# Reading the interface between a minibinder and a PIN domain nuclease

The binder covers a mostly helical surface of its target, where exposed leucines lie among acidic side chains and polar loops. The target is a PIN domain nuclease from Bacteroidota, part of a toxin-antitoxin system. All structures and effects on binding described here are computed predictions, not laboratory measurements.

Target sequence: MTDISLEYVADTMAVVLWLEQRKLPPIITEIFEMSNQIDSNISIWIPAIVMAEIGYLFEKGRIETSLKDVQALIASNNRFKIADLTNDIILKSFEIKDIPELHDRLIAGTAYTFNCPLLTNDPKIEKSSFVKTIWK

Starting binder, 78 residues: QKFSAKSLRLYVGAKRAFKEGAGEKDTAKLFAKLDKIPGSSPDNRDEAIAVLEIYKAEEPDPSIREAVQAFIEKLRAQ

A model of the two together, with the target as the first chain:
Amino acid sequence: MTDISLEYVADTMAVVLWLEQRKLPPIITEIFEMSNQIDSNISIWIPAIVMAEIGYLFEKGRIETSLKDVQALIASNNRFKIADLTNDIILKSFEIKDIPELHDRLIAGTAYTFNCPLLTNDPKIEKSSFVKTIWK
Amino acid sequence: QKFSAKSLRLYVGAKRAFKEGAGEKDTAKLFAKLDKIPGSSPDNRDEAIAVLEIYKAEEPDPSIREAVQAFIEKLRAQ
């Protein structure tokens, strides 16, 4: 893999659980901690649609991670980045026939477009032949 | 105005822990849970206090603010 292949896309639970210091598989914790190092060659992309879900869950009182908290993370370390929902990602997402729900498809489509693994425990995404996933 | 990622995780984790502990009357039980938050060790005490002061200033619930202040005082006493 190239240096770009040391990139990951994080779904909502990966970001929230890490920031809230909740239980995570050691591999996920390790990826986040390695990205947090100043000289790291590891980057973590947060899809814009994951930002939307974080905002919604926070408003509902289901999580304690706010959008302000995620923006502070990105400002603190340039290895954490927002992946905008571009037309290319949308077009690529509709190649992913084995994920039926739109927002799951857009998250997976981000990872598919970037050709990098998705940090997720969603079994419908884990089953996809289009995207490699990491959780265990 | 900016946290390091370590301080940010302490801030978010504390916010979660104090809100989950809302209504807990046994202070020793609450503090035992809070002592497990990474960054609350003696090696990071000043940073932990600074982060908790920021959270306290933002928290609207006076009972939670009181609990945060008590934990800050515990950290200072170490």
């Amino acid at each position: 893999m190239t240096d770009i292949s040391l990139e990951y896309v994080a779904d909502t639970m990966a970001v929230v659980l890490w920031l809230e210091q909740r239980k995570l598989p050691p591999i996920i914790t390790e990826i986040f901690e390695m990205s947090n190092q100043i000289d790291s060659n590891i980057s973590i992309w947060i899809p814009a649609i994951v930002m939307a879900e974080i905002g919604y869950l926070f408003e509902k009182g289901r999580i304690e991670t706010s959008l302000k908290d995620v923006q502070a993370l990105i400002a603190s370390n340039n290895r954490f980045k927002i992946a905008d929902l571009t037309n290319d990602i949308i077009l690529k997402s509709f190649e992913i026939k084995d994920i039926p729900e739109l927002h799951d498809r857009l998250i997976a489509g981000t990872a598919y477009t970037f050709n990098c693994p998705l940090l997720t425990n969603d079994p419908k995404i884990e089953k996809s032949s289009f995207v490699k996933t990491i959780w265990k | 105005q900016k946290f390091s990622a370590k301080s940010l995780r302490l801030y978010v984790g504390a916010k979660r822990a104090f809100k989950e502990g809302a209504g807990e009357k046994d202070t020793a039980k609450l503090f035992a849970k809070l002592d497990k938050i990474p960054g609350s060790s003696p090696d990071n005490r000043d940073e932990a206090i600074a982060v908790l002061e920021i959270y306290k200033a933002e928290e609207p619930d006076p009972s939670i603010r009181e609990a945060v202040q008590a934990f800050i005082e515990k950290l200072r006493a170490q």

The binder's first helix supplies most of the contacts. Its Leu8 and Val12 rest against the target's Leu19, its Arg9 reaches the target's Trp18 and Gln21, and its Lys15, Arg16 and Lys19 face an acidic region formed by the target's Glu20, Glu64 and Asp69. Each variant is made from the running best, initially this starting binder, and compared with it.

## 1. L10F

The binder's Leu10, in the first helix, only grazes the target's Gln21. Per the model, L10F probably leaves affinity about the same, so the running best stands. Phenylalanine makes equally faint contact, suggesting that the larger ring finds little to engage. A new backbone hydrogen bond from binder Pro38 to target Gln21 brings no evident benefit.

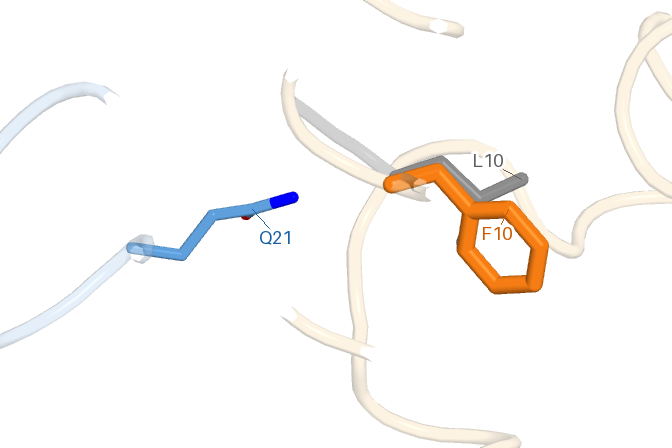
L10F beside target Gln21, with the old side chain in gray, the new one in orange and the target's residues in blue. The close-ups each come from a single predicted structure, whose polar contacts are dashed; only those that persist from model to model count as bonds in the text.

## 2. Y11D+R16K

In the binder's first helix, Tyr11 brushes target Asp69, while Arg16 lies against target Glu20, Arg22 and Glu64 and forms a salt bridge with Glu20. Computed scoring places Y11D+R16K far below the running best. No reliable binding arrangement emerges. The new aspartate may repel Asp69, and lysine may not reproduce arginine's broad contacts, but the two effects cannot be separated.

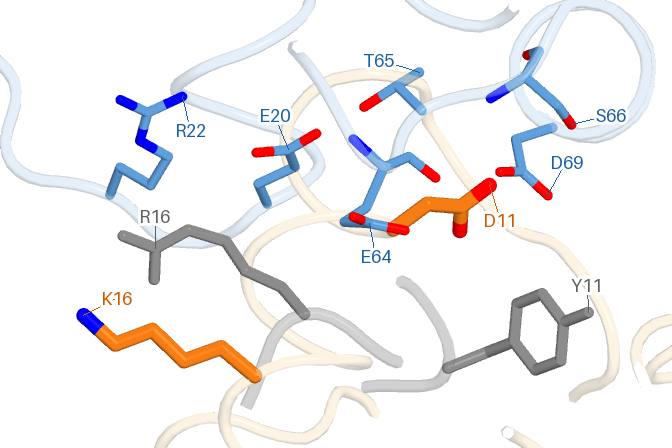
Y11D+R16K laid onto the earlier design's pose, near target Glu20, Arg22, Glu64 and Asp69.

## 3. A5E

Ala5, early in the binder's first helix, sits just within reach of target Trp18, Asn36, Leu73 and Ser76. Against the running best, A5E is predicted to bind more strongly, and it is carried forward. The glutamate hydrogen-bonds to target Trp18, Asn36 and Asn77 and rests against Trp18 and Leu73. Its length probably delivers a carboxylate to hydrogen-bond donors that alanine cannot use.

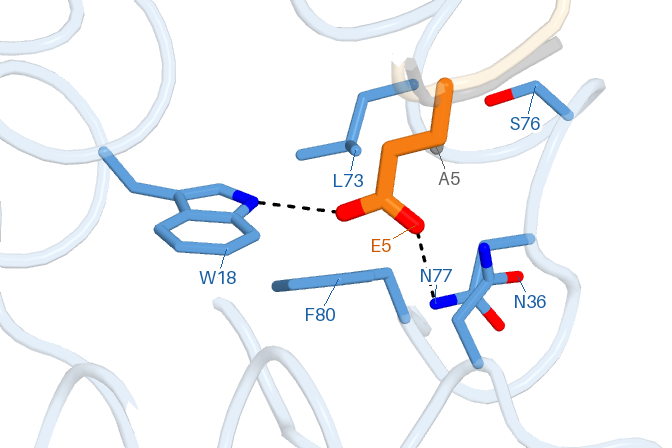
A5E among target Trp18, Asn36, Leu73, Ser76, Asn77 and Phe80.

## 4. R9H+K15H

The binder's Arg9 lies across target Trp18, Leu19 and Gln21, hydrogen-bonding to the Trp18 backbone. Binder Lys15 bonds to the backbone of target Glu64 and pairs with Asp69. With R9H+K15H on the binder, predicted affinity falls sharply relative to the running best. The model cannot place this variant with confidence. Histidine is shorter and mostly neutral, so it plausibly fails to sustain these contacts, though either replacement could dominate the loss.

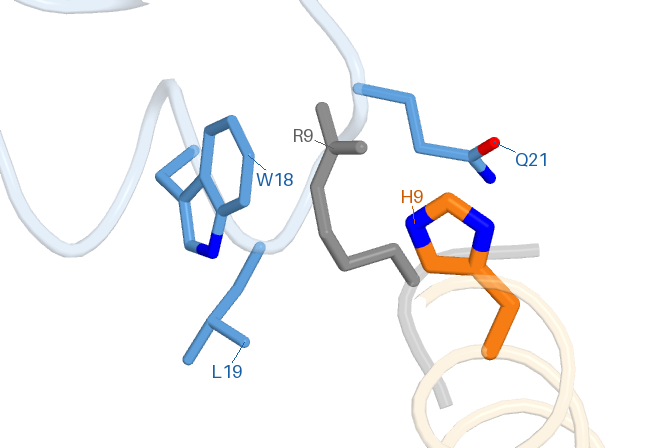
R9H with target Trp18, Leu19 and Gln21.

## 5. R16E

In the running best, binder Arg16 hydrogen-bonds to the backbone of target Glu20 and contacts Glu20, Arg22 and Glu64. Per the model, R16E probably lowers affinity greatly. The predicted complex is too uncertain for contacts to be read. Although the replacement removes a positive charge near target Arg22, it likely pays much more for bringing a negative one toward two target glutamates.

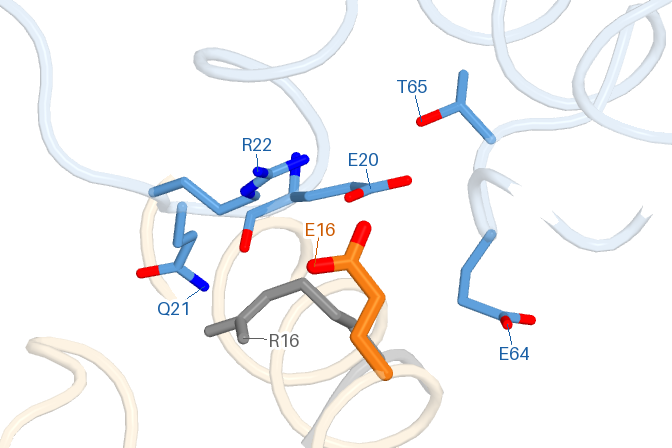
R16E superimposed on the earlier design's pose, near target Glu20, Arg22 and Glu64.

## 6. L10K

Binder Leu10, still at the fringe of target Gln21, becomes lysine. Scoring of the modelled complex places L10K below the running best. The lysine also only skims Gln21, and binder Lys15 gains contact with target Glu64. These contacts do not explain the decline.

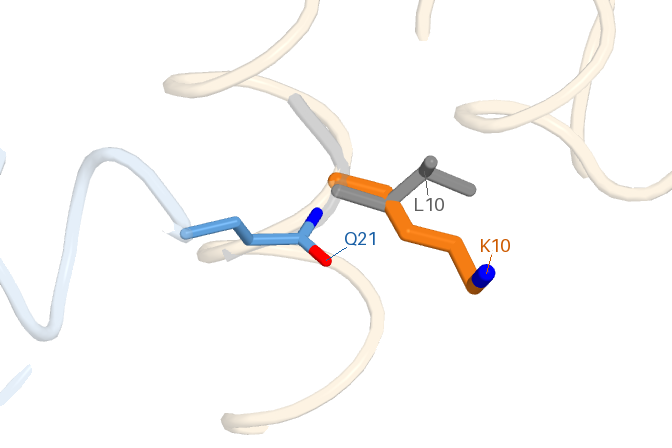
L10K next to target Gln21.

## 7. K2R+A17V

Neither Lys2, in the binder's opening loop, nor Ala17, in its first helix, touches the target consistently. Compared with the running best, K2R+A17V is predicted to be stronger, and both replacements are kept alongside A5E.

Arg2 hydrogen-bonds to the backbone of target Ala75, while Val17 makes no lasting contact. At target Gln21, binder Arg9 gains a hydrogen bond and binder Ile37 takes over packing from Pro38. The gain could reflect the new bonds or an effect of valine within the binder, so neither replacement earns sole credit.

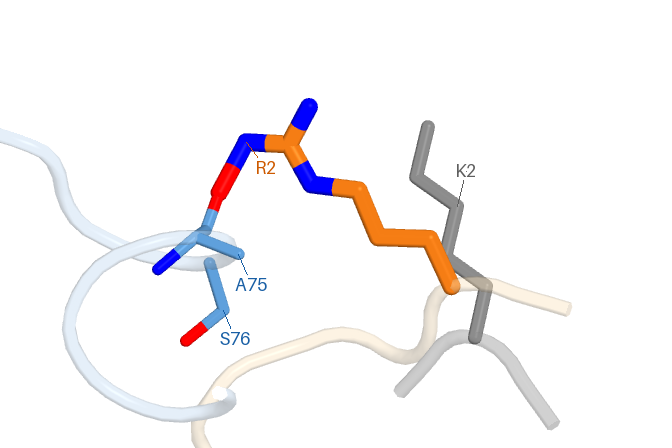
K2R near target Ala75 and Ser76.

## 8. F3H+E5D

Phe3, in the binder's opening loop, lightly touches target Ser76. Binder Glu5 hydrogen-bonds to target Trp18 and Asn77 and lies against Trp18 and Leu73. In variant F3H+E5D, computed affinity decreases relative to the running best.

His3 remains marginal. Asp5 bonds to target Asn36, Ser76 and Asn77 but gives up Trp18 and Leu73, and binder Arg2 and Arg9 lose their recently gained hydrogen bonds. Glutamate's extra reach may matter more than charge alone, although F3H could also contribute.

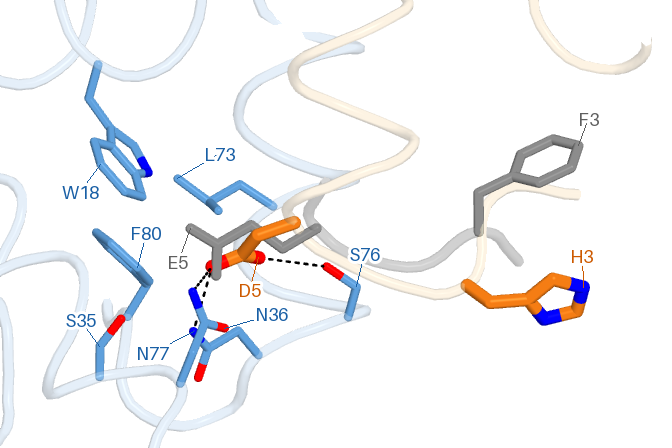
F3H+E5D with target Trp18, Asn36, Leu73, Ser76 and Asn77.

## 9. R16D+P38L

Binder Arg16 holds the backbone of target Glu20 and lies beside Arg22, while Pro38, in a binder loop, just reaches target Gln21. Per the model, R16D+P38L probably causes a large drop in affinity. No dependable pose is found. Repulsion from the target's glutamates would fit both this result and R16E, but losing proline may also disturb the loop.

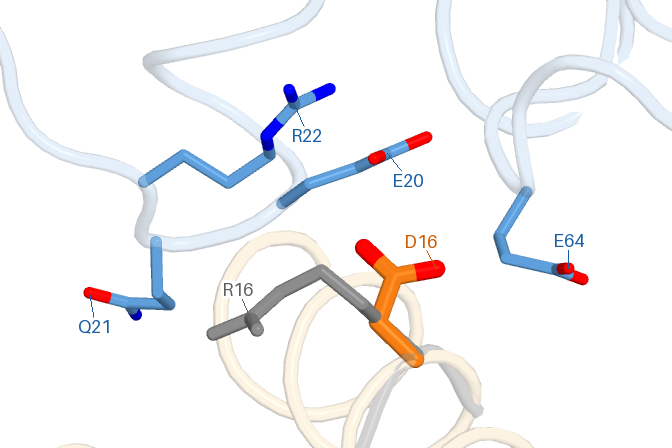
R16D overlaid on the earlier design's pose, near target Glu20, Gln21, Arg22 and Glu64.

## 10. A14Y

Ala14, in the binder's first helix, has no persistent contact with the target. Computed scoring places A14Y above the running best, and it is carried forward.

The tyrosine makes no steady contact either. Binder Pro38 now rests on target Gln21 in place of binder Ile37 and adds a backbone hydrogen bond to it, while binder Arg2 loses its bond to target Ala75. The ring may help indirectly by adjusting the binder's own packing, but the contacts do not establish a cause.

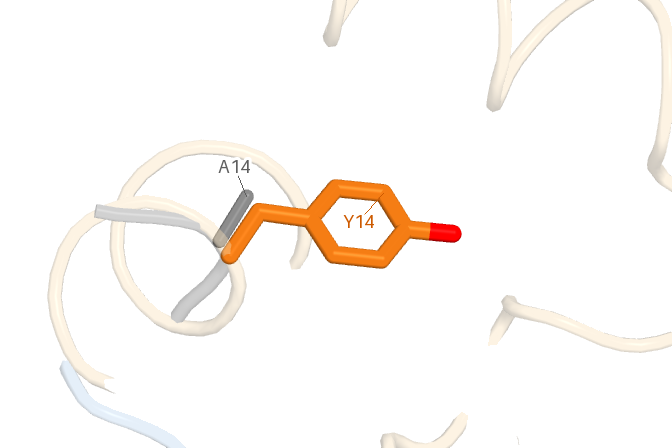
A14Y, with no target residue close enough to be drawn.

## 11. L8Y

Binder Leu8 nestles against a hydrophobic patch made of target Leu19, Ala72 and Leu73. Set against the running best, L8Y is predicted to be much weaker. Tyrosine contacts target Ala72 and Asp69, hydrogen-bonding to the latter, but leaves both leucines. The ring probably fits the patch poorly, and a polar bond does not appear to repay the lost hydrophobic packing.

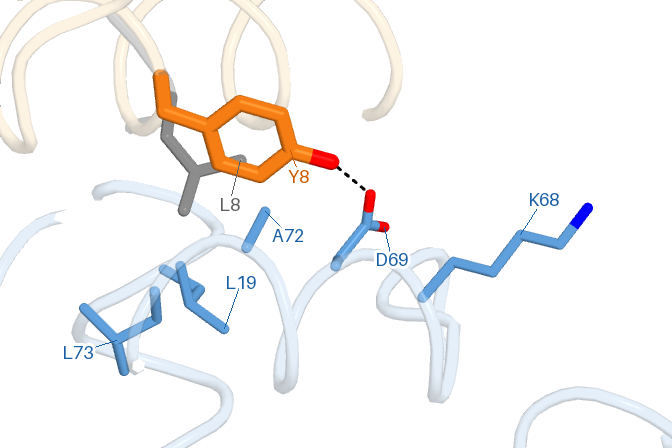
L8Y among target Leu19, Lys68, Asp69, Ala72 and Leu73.

## 12. R2F

The binder's Arg2 now only brushes target Ala75. With R2F on the binder, expected affinity roughly matches the running best, and arginine stays. Phenylalanine finds no stable partner on the target, suggesting that this loop position contributes little in the present design.

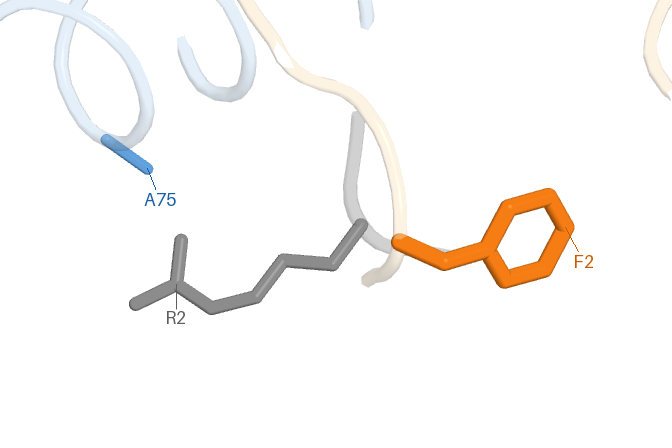
R2F near target Ala75.

## 13. R16M

Binder Arg16 combines packing against target Glu20, Arg22 and Glu64 with a hydrogen bond to the Glu20 backbone. Per the model, R16M probably lowers affinity. Methionine preserves the packing but has neither the bond nor the charge, and new contacts from binder Gln1 to target Ala75 and Ser76 do not compensate. The loss is milder than with R16E, as expected if this site prefers a positive side chain to a neutral one, and a neutral one to an acid.

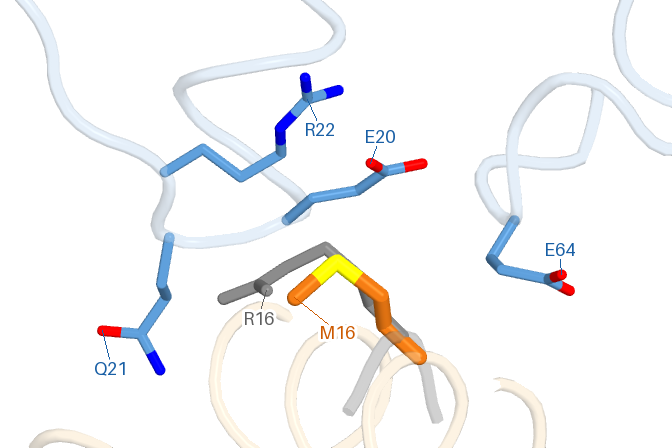
R16M with target Glu20, Gln21, Arg22 and Glu64.

## 14. F3S+R16P

Binder Phe3 skims target Ser76, and binder Arg16 spans target Glu20, Arg22 and Glu64. Scoring of the predicted complex puts F3S+R16P far below the running best.

Ser3 has no regular target contact, and Pro16 retains only Glu64. Binder Pro38 lets go of target Gln21, while binder Lys19 trades packing for a salt bridge with Glu64. Proline likely strains the helix as well as removing arginine's contacts, though its share of the loss is not isolated.

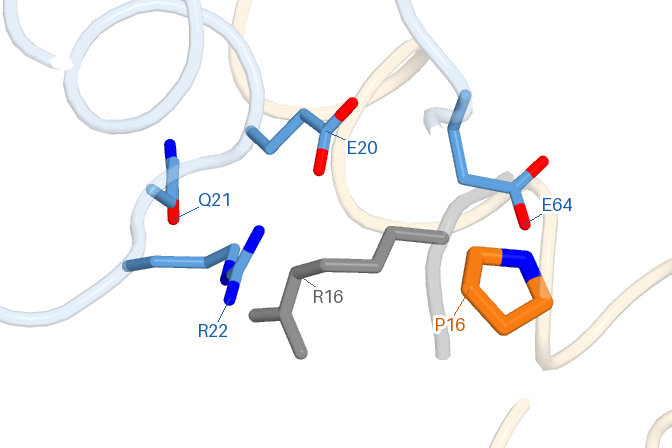
R16P facing target Glu20, Gln21, Arg22 and Glu64.

## 15. K15E

Binder Lys15 forms a salt bridge with target Asp69 and lies along Glu64, hydrogen-bonding to its backbone. Versus the running best, K15E is modelled as far weaker. The binder adopts a different pose, in which Glu15 touches and hydrogen-bonds to target Tyr56. Reversing the charge probably makes the original position beside Asp69 and Glu64 unfavorable.

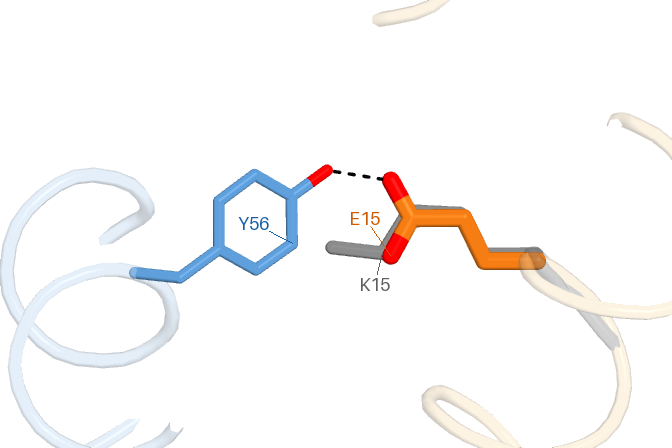
K15E near target Tyr56, with the old binder laid onto the new pose.

## 16. V12I

Val12, midway along the binder's first helix, fits against target Leu19, Glu20 and Asp69. For variant V12I, predicted affinity decreases relative to the running best. Isoleucine keeps the same neighbors, but binder Glu5 loses its hydrogen bond to target Asn36. The extra carbon may crowd a snug site and nudge the helix.

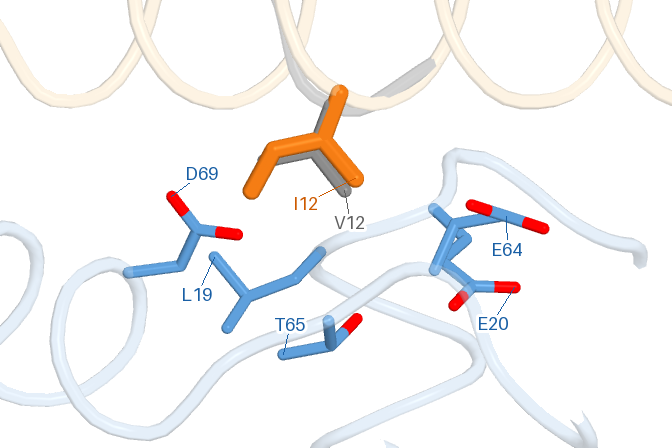
V12I among target Leu19, Glu20, Glu64, Thr65 and Asp69.

## 17. V12A

The same binder valine, seated on target Leu19, Glu20 and Asp69, becomes alanine. Per the model, V12A probably reduces affinity. Alanine scarcely reaches Leu19 and Glu20 and loses Asp69, likely leaving a gap. Together with V12I, this suggests a site sensitive to size in both directions.

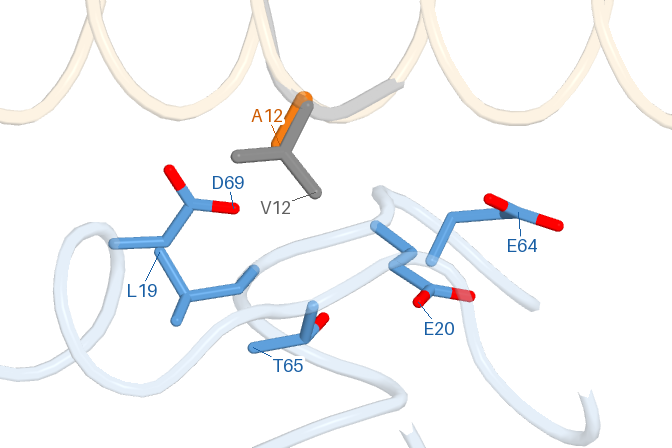
V12A among target Leu19, Glu20, Glu64, Thr65 and Asp69.

## 18. R2N

Binder Arg2, in glancing contact with target Ala75, becomes asparagine. Computed scoring places R2N about level with the running best, which is retained. Asparagine does not engage the target consistently. As with R2F, the position seems tolerant because it lies at the edge of the interface.

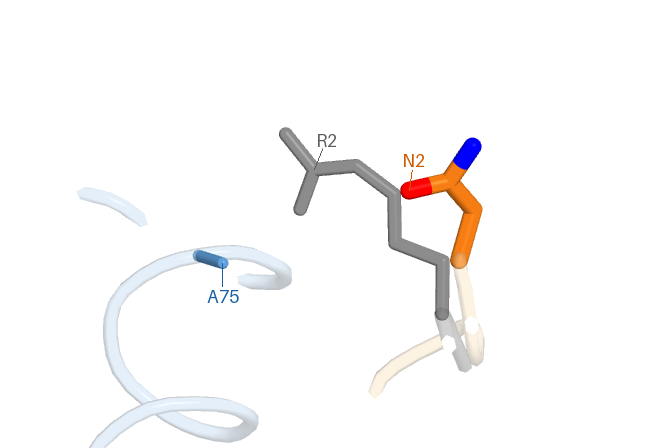
R2N near target Ala75.

## What this target wants from a binder

The best design overall carries K2R+A5E+A14Y+A17V. It is predicted to bind far better than the start, and its interface is modelled with confidence.

Final sequence: QRFSEKSLRLYVGYKRVFKEGAGEKDTAKLFAKLDKIPGSSPDNRDEAIAVLEIYKAEEPDPSIREAVQAFIEKLRAQ

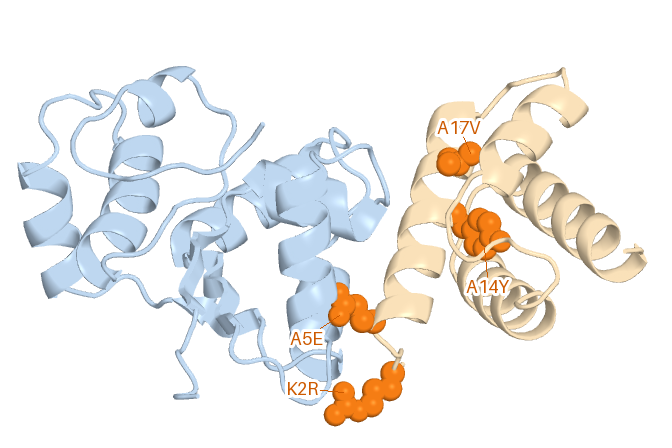
The whole final complex, with the target in pale blue, the binder in pale orange and the side chains that differ from the start as orange spheres.

The predictions favor a binder helix with a closely fitted hydrophobic center. Leucine at position 8 covers the target's Leu19, Ala72 and Leu73, and valine at position 12 suits the adjoining space better than isoleucine or alanine.

Long polar side chains are favored on either side. At one end, binder Glu5 reaches target Trp18, Asn36 and Asn77, while binder Arg9 holds the Trp18 backbone, though Arg9 is never varied alone. At the other, binder Lys15 and Arg16 bring positive charge to the target's Glu20, Glu64 and Asp69 and donate hydrogen bonds to its backbone. Binder Lys19 and Pro38 add contacts with target Glu64 and Gln21, respectively.

Away from the main contacts, the model favors tyrosine at binder position 14. Valine at 17 is supported only together with K2R, and position 2 tolerates quite different side chains in the final design.

The predictions argue against acids at binder positions 15 and 16, methionine at 16, tyrosine at 8 and lysine at 10. Paired replacements also cast doubt on histidines at 9 and 15, aspartate at 5 or 11, and lysine or proline at 16. On this surface, a new hydrogen bond seems most useful when existing packing and charge matching are preserved.